Minibinder candidates against a bacterial dinitrogenase iron-molybdenum cofactor biosynthesis protein

Target sequence: MKICVTSEGNDLDSKVDQRFGRAKYFIFYDDETALFETISNKNVDGTGGVGVQSAQLVAEKQAKTVLTGKVGPNASKALESAGIDVVLDVEGSVKEALTSFLNGKINSRKGPNAKEKSGLNN

Starting binder: QVTVNVADFLRKRGGGKEGYRREMKRYLDREEIRRMSREERKRYWERMKPRFRRWAKRNGFSDEEADLLARAAEDRLDILAGDAGSSAADQ

This is the structural model for those sequences.
């Protein structure tokens, strides 16, 4: 099972990036091998549609779950349409997020938790 | 952006993905790990890591590949213990 975590840096000690569409990095952790792949997000400075584009990348990498902070309405729809579960309001390091999720301490939610404007906190 | 084809990487060596998972299980599927402090887990892995690395080399992995697998196992140990390096949780 592949799990995507939005990250401010390129390794598991990095902080979870609270933004889904404009996250600095996407880390794809493979639960079967304990290995991961990091992809820098070229959408971080995009002007529109970035949430949908980021959701497309996650789907292309075949992740089943995303751990992130905030997801806007359009990104939420795209992830749901791809059958991807989302865990929201995740804090701490990427490793801490994976630990909490894989031990059943945090769970997926339906729907967005951020307005569709990149300039707002949350 | 650097990617590793994990399925191909493991499939060619060590009995493939299953061989690697079986070897990790020897070190990581232990009840006492959940009771270890973070310091105890670090000491445990430092003792076991040479044995894991010898397994990797016997099975055709390079030093760099064995280092990658050992780091993955160390991170996995923290994840399985439920204490991913949070020092506040140790207090």
């Amino acid at each position: 099972m592949k799990i995507c975590v939005t990250s401010e840096g390129n390794d598991l000690d990095s902080k979870v990036d609270q933004r889904f569409g404009r996250a600095k990095y996407f880390i794809f952790y493979d639960d079967e091998t304990a290995l991961f792949e990091t992809i820098s997000n070229k959408n971080v400075d995009g002007t529109g549609g970035v949430g949908v584009q980021s959701a497309q990348l996650v789907a292309e990498k075949q992740a089943k779950t995303v751990l992130t902070g905030k997801v806007g309405p359009n990104a939420s729809k795209a992830l749901e349409s791809a059958g991807i579960d989302v865990v929201l309001d995740v804090e701490g390091s990427v490793k801490e997020a994976l630990t909490s999720f894989l031990n059943g301490k945090i769970n997926s939610r339906k729907g967005p938790n951020a307005k569709e404007k990149s300039g707002l906190n949350n | 952006q650097v990617t590793v084809n994990v399925a191909d990487f493991l499939r060619k060596r060590g009995g493939g993905k299953e061989g690697y998972r079986r070897e990790m299980k020897r070190y990581l599927d232990r009840e006492e790990i959940r009771r270890m402090s973070r310091e105890e887990r670090k000491r445990y892995w430092e003792r076991m890591k040479p044995r894991f690395r010898r397994w990797a080399k016997r099975n055709g992995f390079s030093d760099e590949e064995a280092d990658l697998l050992a780091r993955a196992a160390e991170d996995r140990l923290d994840i399985l213990a439920g204490d991913a390096g949070s020092s506040a949780a140790d207090q």

Every structure and binding outcome here comes from computation, not measurement.

1. Threonine 3 to arginine, with aspartate 78 to glutamine, is expected to leave the complex about as stable as before. Binder position 3, in the N-terminal loop, goes from no consistent contact to resting against target Thr38. In helix 5, Gln78 replaces a salt bridge to target Lys95 with a hydrogen bond, suggesting that a neutral polar partner can serve there. The starting design remains the current lead.

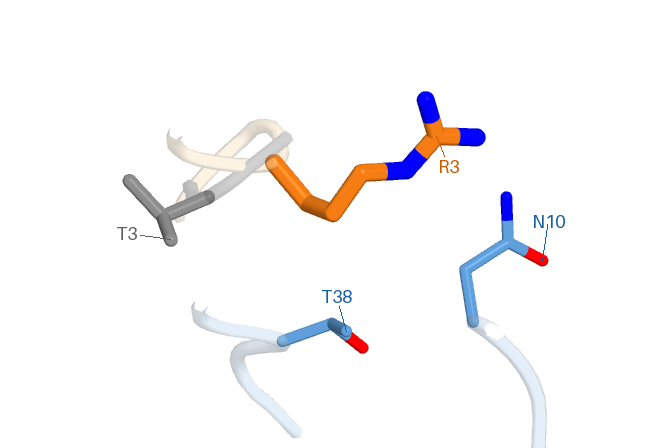
Threonine 3 to arginine near target Asn10 and Thr38, with the old binder overlaid on the new pose, the old side chain gray, the new one orange and target residues blue. The close-ups each come from a single predicted structure, whose polar contacts are dashed; some don't hold up in repeat predictions, and the text doesn't count them.

2. A check of aspartate 83 to phenylalanine and alanine 84 to isoleucine flags predicted affinity as down. In the current lead, these loop residues face a target helix: Asp83 grazes its Thr99, and Ala84 nestles against its Lys95, Glu96 and Thr99. The candidate has no reliable placement, possibly because the larger side chains crowd that surface. Both swaps are dropped.

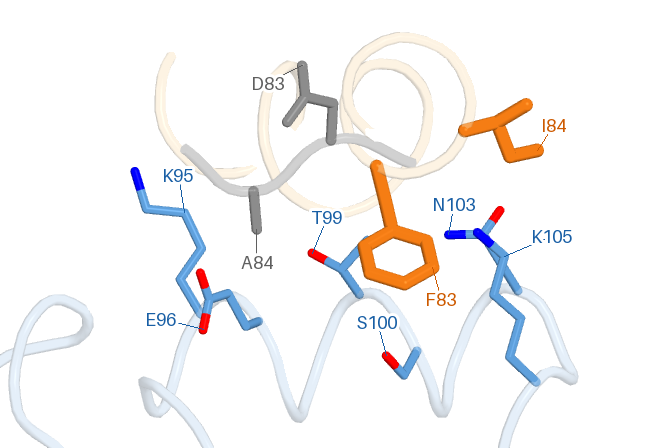
Aspartate 83 to phenylalanine and alanine 84 to isoleucine, overlaid on the earlier pose beside target Lys95, Glu96 and Thr99.

3. On a quick pass, aspartate 8 to lysine with alanine 84 to proline seems to help predicted binding. Binder position 8, in helix 1, has no lasting target contact either way, and Pro84 keeps alanine's contacts with target Lys95, Glu96 and Thr99. Compact proline may stiffen the loop, or the added positive charge may suit the nearby acidic surface. This candidate becomes the current lead.

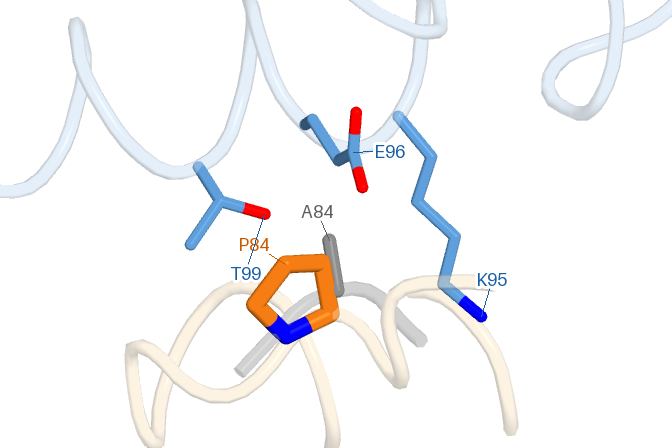
Alanine 84 to proline beside target Lys95, Glu96 and Thr99.

4. Binding-wise, the candidate with isoleucine 79 to leucine and serine 86 to arginine is predicted to be severely impaired. In the current lead, Ile79 of helix 5 lies against target Tyr29 and Leu102, its backbone hydrogen-bonded to target Asn103, while loop residue Ser86 hydrogen-bonds to target Glu96. No dependable pose emerges. Leucine's different branching may fit poorly, though arginine could equally be responsible. Neither swap stays.

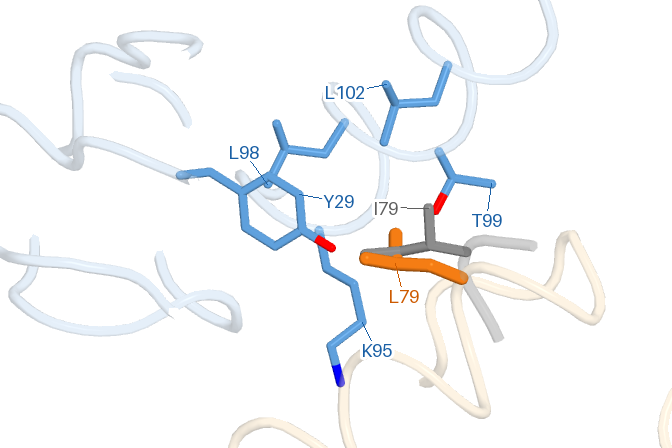
Isoleucine 79 to leucine among target Tyr29, Leu98 and Leu102.

5. With aspartate 78 to leucine and isoleucine 79 to valine, the binder's modelled hold loosens sharply. Leucine cannot form Asp78's salt bridge to target Lys95, or the hydrogen bond that glutamine offers, and valine has one less carbon to lay against target Tyr29 and Leu102. Either loss could explain why the candidate cannot be placed with confidence. The current lead stands.

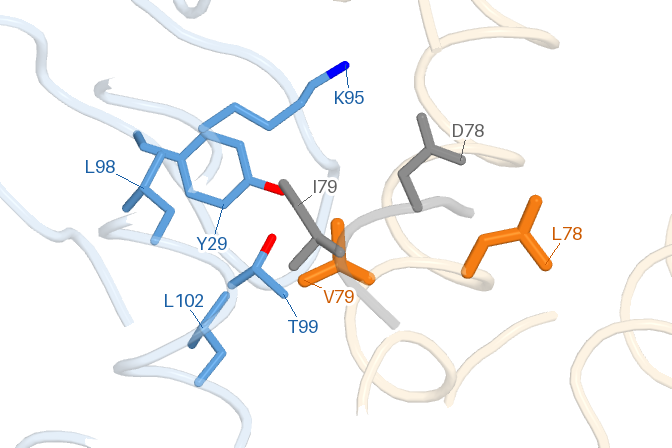
Aspartate 78 to leucine and isoleucine 79 to valine near target Tyr29, Lys95 and Leu102.

6. Arginine 30 to tryptophan, with alanine 72 to methionine, is expected to weaken the complex greatly. The binder's loop residue Arg30 has no regular target contact, and Ala72 in helix 5 only brushes target Ala34 and Leu35. Methionine may need more room than that strand leaves, but the pose is too uncertain to tell. Both are discarded.

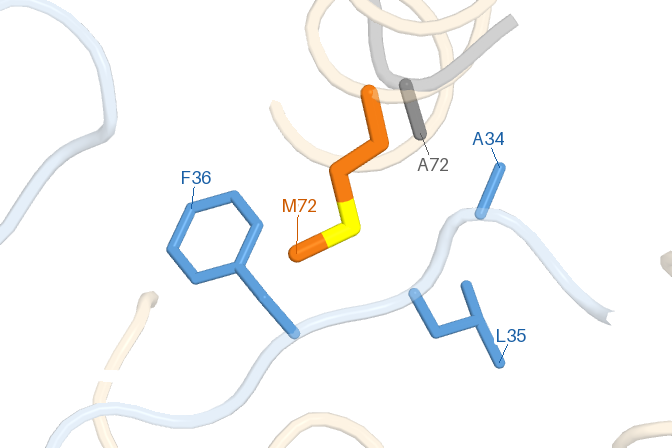
Alanine 72 to methionine beside target Ala34, Leu35 and Phe36.

7. For lysine 17 to histidine with alanine 72 to leucine, the predicted affinity flag is down. Binder position 17, in helix 2, gives up a salt bridge to target Asp30 and contact with Thr33, meeting Leu35 instead; mostly neutral histidine is probably a poorer partner for aspartate. Leu72 reaches target Phe36, but binder Val6, Tyr20 and Arg21 lose contacts, and binder Asp90 approaches the similarly charged target Glu96. The current lead stays.

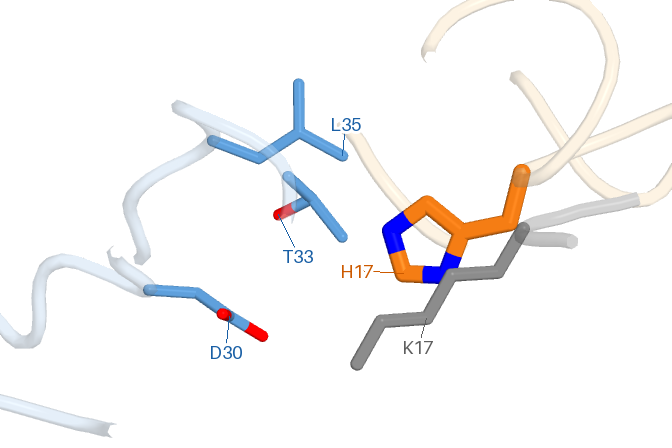
Lysine 17 to histidine near target Asp30, Thr33 and Leu35.

8. A quick look at aspartate 75 to asparagine with arginine 76 to glycine suggests better predicted binding. In helix 5, Asn75 exchanges a salt bridge to target Lys95 for a hydrogen bond and leaves target Leu12. Gly76 surrenders arginine's bonds to target Tyr29 and Asp31, only skimming Tyr29 and Ala34. The pose shifts: binder Arg21 gains salt bridges to target Asp30 and Glu32, although Pro84 leaves target Lys95 and Lys17 nears the positive target Lys2. Removing bulk may let the binder seat better overall. This is now the current lead.

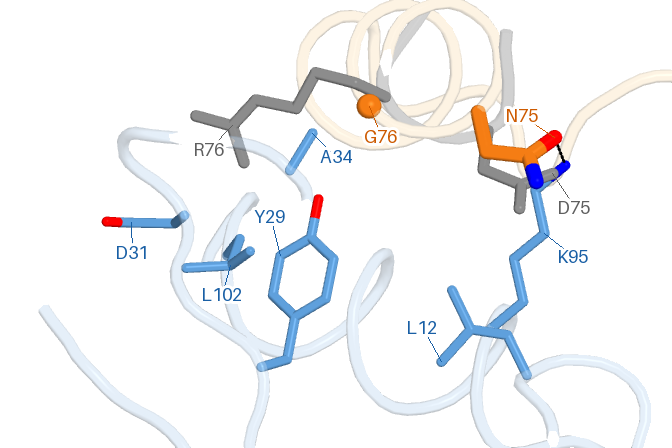
Aspartate 75 to asparagine and arginine 76 to glycine near target Tyr29, Asp31, Ala34 and Lys95.

9. In binding terms, arginine 34 to glutamine with leucine 69 to glutamate is predicted to be badly impaired. The current lead's Arg34, in helix 3, hydrogen-bonds to the backbone of target Leu102, and its Leu69, in helix 5, rests on target Leu35. Glutamine may fall short, while glutamate puts charge into a hydrophobic contact. No trustworthy pose results, and neither swap is kept.

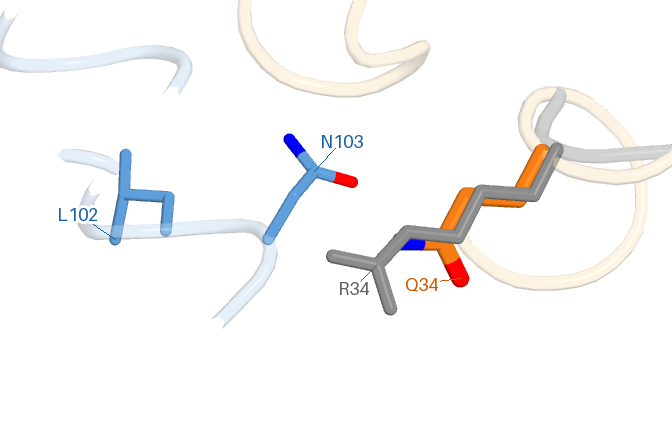
Arginine 34 to glutamine, overlaid on the earlier pose beside target Leu102 and Asn103.

10. Given threonine 3 to valine and arginine 34 to tryptophan, the predicted hold loosens considerably. Val3 picks up contact with target Glu37, and binder Tyr20 bonds to the backbone of target Thr33. However, Trp34 only grazes target Asn103, losing the bond to Leu102, and binder Leu10 leaves target Leu35. Arginine's long, flexible hydrogen-bond donor may be hard to replace. The current lead is retained.

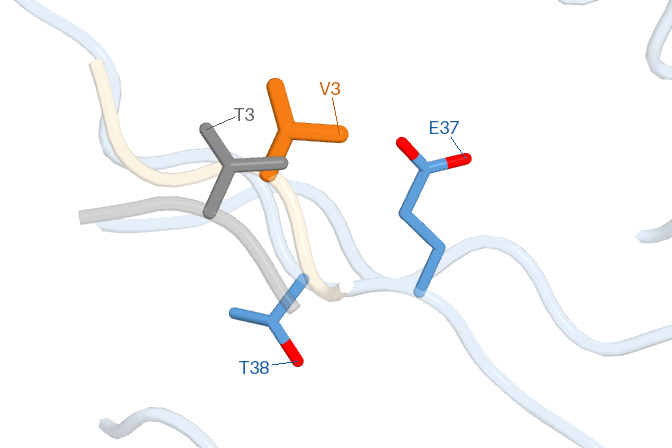
Threonine 3 to valine near target Glu37 and Thr38, with the old binder overlaid on the new pose.

11. Arginine 34 to tyrosine, with asparagine 75 to glutamate, is expected to weaken the complex severely. These swaps replace the binder's hydrogen-bond partners for target Leu102 and Lys95. Glutamate could in principle pair with the lysine, but the modelling finds no convincing arrangement. Its extra length or the loss of Arg34 may be the cause. Both are set aside.

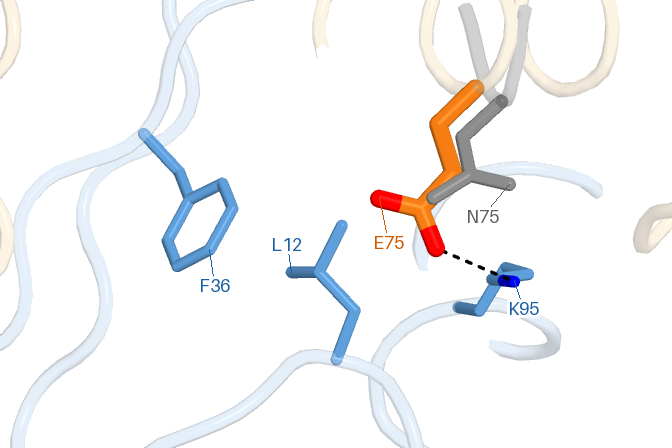
Asparagine 75 to glutamate near target Leu12, Phe36 and Lys95.

12. Checking valine 6 to isoleucine with glycine 76 to histidine flags predicted affinity as far down. Ile6, in helix 1, keeps valine's contact with target Leu35. His76 adds hydrogen bonds to target Tyr29 and the Asp31 backbone, yet binder Arg21 loses its salt bridge to target Asp30, and Met24 leaves target Thr33. Filling this space may displace helix 2 from the target's acidic loop. The current lead holds.

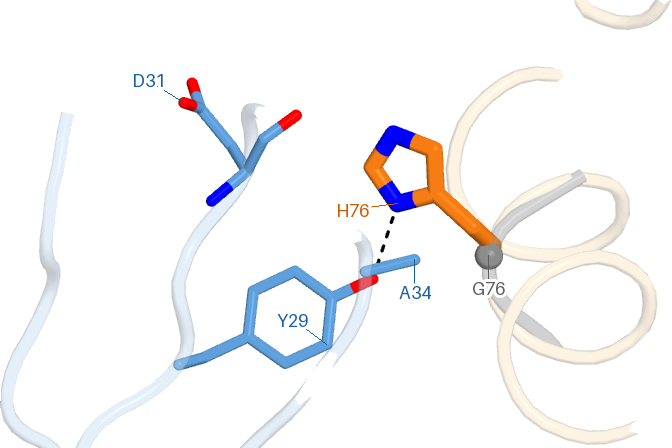
Glycine 76 to histidine beside target Tyr29, Asp31 and Ala34.

13. At a glance, valine 6 to leucine with isoleucine 79 to tryptophan seems to hurt predicted binding badly. The current lead's Val6 meets target Leu35, and its Ile79 sits against target Tyr29 and Lys95. The candidate's placement is unresolved. Along with the leucine and valine results at 79, this hints that the site favors isoleucine's particular shape. Neither swap goes forward.

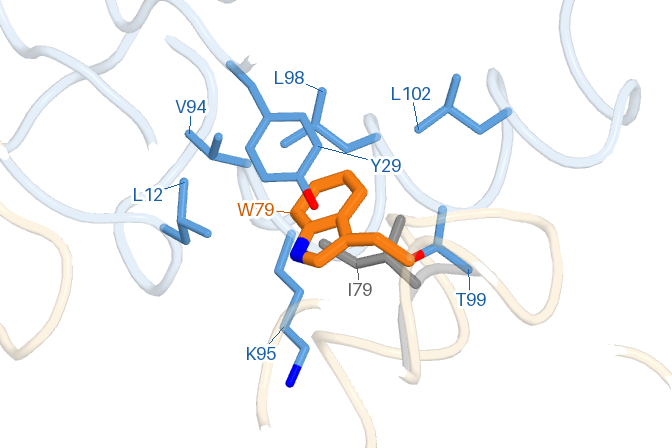
Isoleucine 79 to tryptophan, overlaid on the earlier pose among target Tyr29, Lys95, Leu98 and Leu102.

14. Binding-wise, valine 4 to alanine with lysine 17 to arginine is predicted to be an improvement. In helix 1, Ala4 drops a faint contact with target Glu37 and Thr38. Where Lys17 sat near target Lys2, Arg17 bridges target Asp30 and Glu32, plausibly helped by its broad charged tip. The pose shifts, bringing binder Gln1 onto target Phe36 and binder Val2 onto Leu35, with a backbone-to-backbone hydrogen bond to Phe36. Binder Val6 and Arg21 lose some contacts. This candidate becomes the current lead.

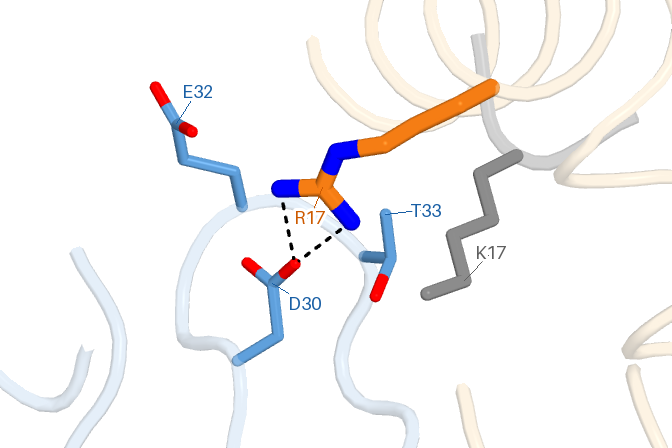
Lysine 17 to arginine beside target Asp30, Glu32 and Thr33.

15. With glutamine 1 to phenylalanine and alanine 89 to leucine in place, the modelled hold loosens greatly. At the binder's two ends, Phe1 leaves target Phe36 and just skims Asp11, while Leu89 loses a slight contact with target Asp13. Binder Val2 loses its packing and backbone bond, and Arg17 its bridge to target Glu32. Disturbing the N-terminus probably contributes. Both swaps are dropped.

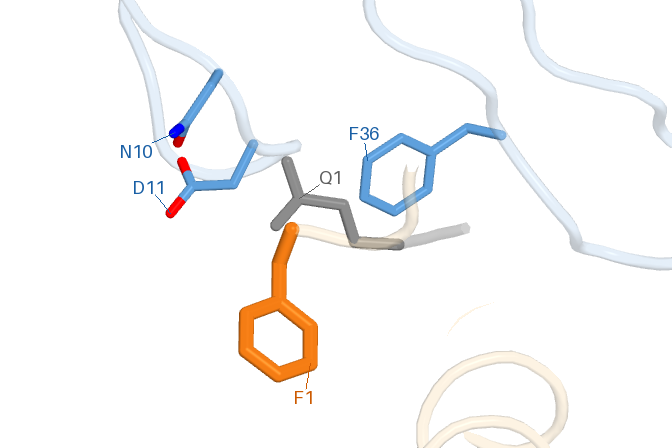
Glutamine 1 to phenylalanine near target Asp11 and Phe36, with the old binder overlaid on the new pose.

16. Glutamine 1 to asparagine, with glycine 76 to arginine, is expected to weaken the complex substantially. Arg76 regains its salt bridge and backbone hydrogen bond to target Asp31. The shorter Asn1, though, no longer meets target Phe36, and binder Val2's backbone bond disappears, as do contacts from Leu10 to target Leu35 and Ile79 to target Lys95. As with histidine, local bonds at 76 may cost contacts elsewhere. The current lead remains.

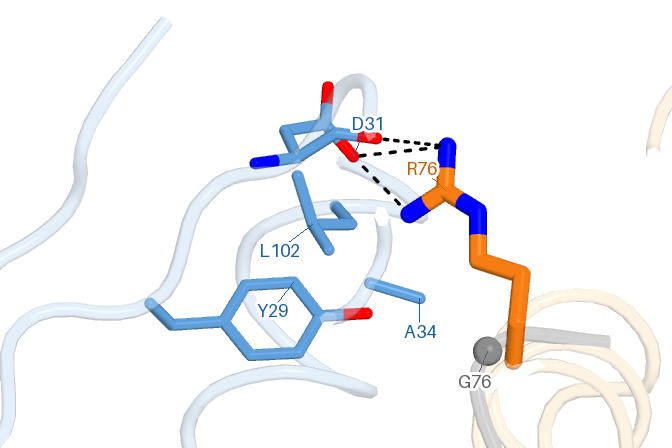
Glycine 76 to arginine near target Tyr29, Asp31 and Ala34.

17. For valine 6 to alanine with alanine 7 to glycine, predicted affinity is flagged sharply down. Ala6 sits more fully against target Leu35 than valine did, and binder position 7 has no stable contact either way. Binder Gln1 and Val2 lose their hold on the target's Leu35–Phe36 strand. Flexible glycine may unsettle helix 1, which leads on from them. Neither swap is adopted.

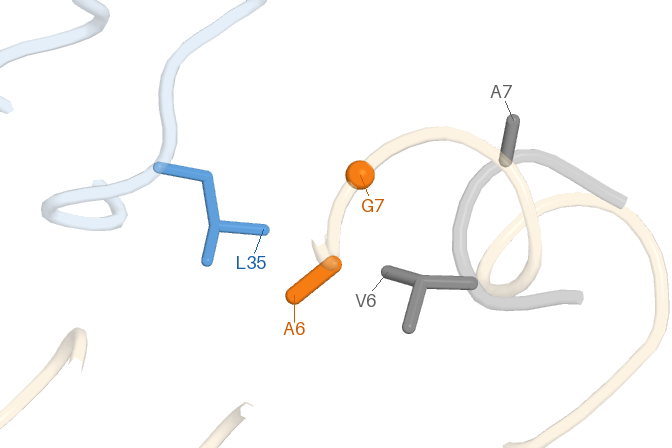
Valine 6 to alanine and alanine 7 to glycine near target Leu35, with the old binder overlaid on the new pose.

18. A quick pass on alanine 7 to glycine with leucine 69 to isoleucine points to much poorer predicted binding. Binder Ala7 makes no persistent contact and Leu69 only brushes target Leu35, so direct contacts do not explain the lack of a reliable pose. Both replacements favor helices less, which might matter. The current lead is unchanged.

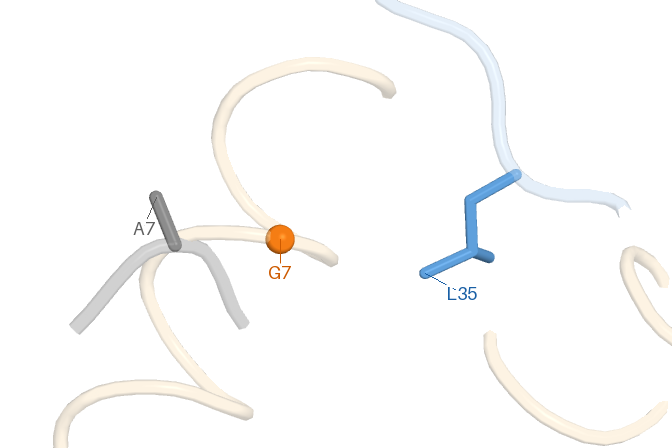
Alanine 7 to glycine near target Leu35.

19. As for binding, arginine 34 to glutamine with leucine 80 to tyrosine is predicted to be heavily impaired. Binder position 34 goes from hydrogen-bonding target Asn103 to merely grazing it. Tyr80, in helix 5, stays marginal, skimming target Asp31 as well as Asn103. Binder Met24 leaves target Thr33, despite added packing from binder positions 69, 75 and 78. Losing arginine's reach again seems a likely factor, and the swaps are dropped.

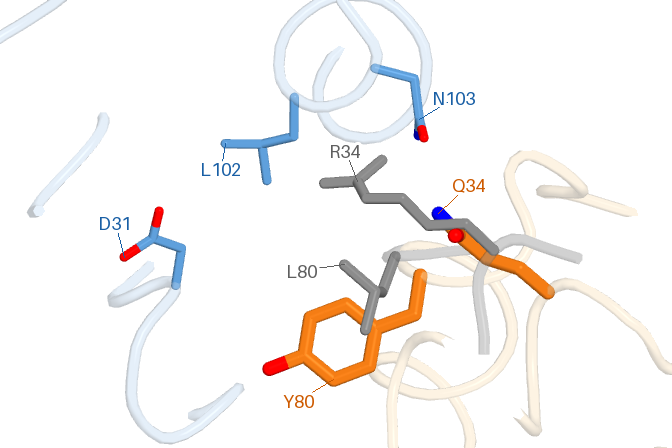
Arginine 34 to glutamine and leucine 80 to tyrosine near target Asp31, Leu102 and Asn103.

The best design is candidate 14, predicted to bind far better than the start, with a confidently modelled interface. It carries Ala4, Lys8, Arg17, Asn75, Gly76 and Pro84.

Final sequence: QVTANVAKFLRKRGGGREGYRREMKRYLDREEIRRMSREERKRYWERMKPRFRRWAKRNGFSDEEADLLARAAENGLDILAGDPGSSAADQ

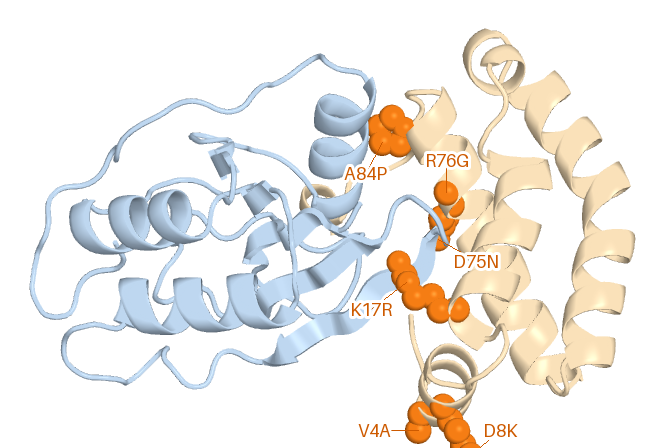
The final complex, with the target pale blue, the binder pale orange and side chains that differ from the start as orange spheres.

Since every swap came paired, individual credit remains an inference. The predictions favor positive side chains facing target Asp30 and Glu32, supplied by binder Arg17 and Arg21, with Tyr20 and Met24 covering target Thr33. The target's Leu35–Phe36 strand suits hydrophobic contact from binder Val2, Leu10 and Tyr20, together with Gln1's packing and Val2's backbone hydrogen bond.

Along the target helix, the predictions favor polar partners for Lys95, namely binder Asn75 and Asp78, and compact Pro84 against target Lys95, Glu96 and Thr99. Binder Ile79 fits against target Tyr29, Lys95 and Leu98, while its backbone and the long side chain of Arg34 hydrogen-bond to target Asn103.

The predictions argue against replacing binder Gln1, Arg34 or Ile79, refilling the space at Gly76, enlarging Ala72 or putting glycine at position 7. A new local bond appears worthwhile only if the rest of the interface stays seated.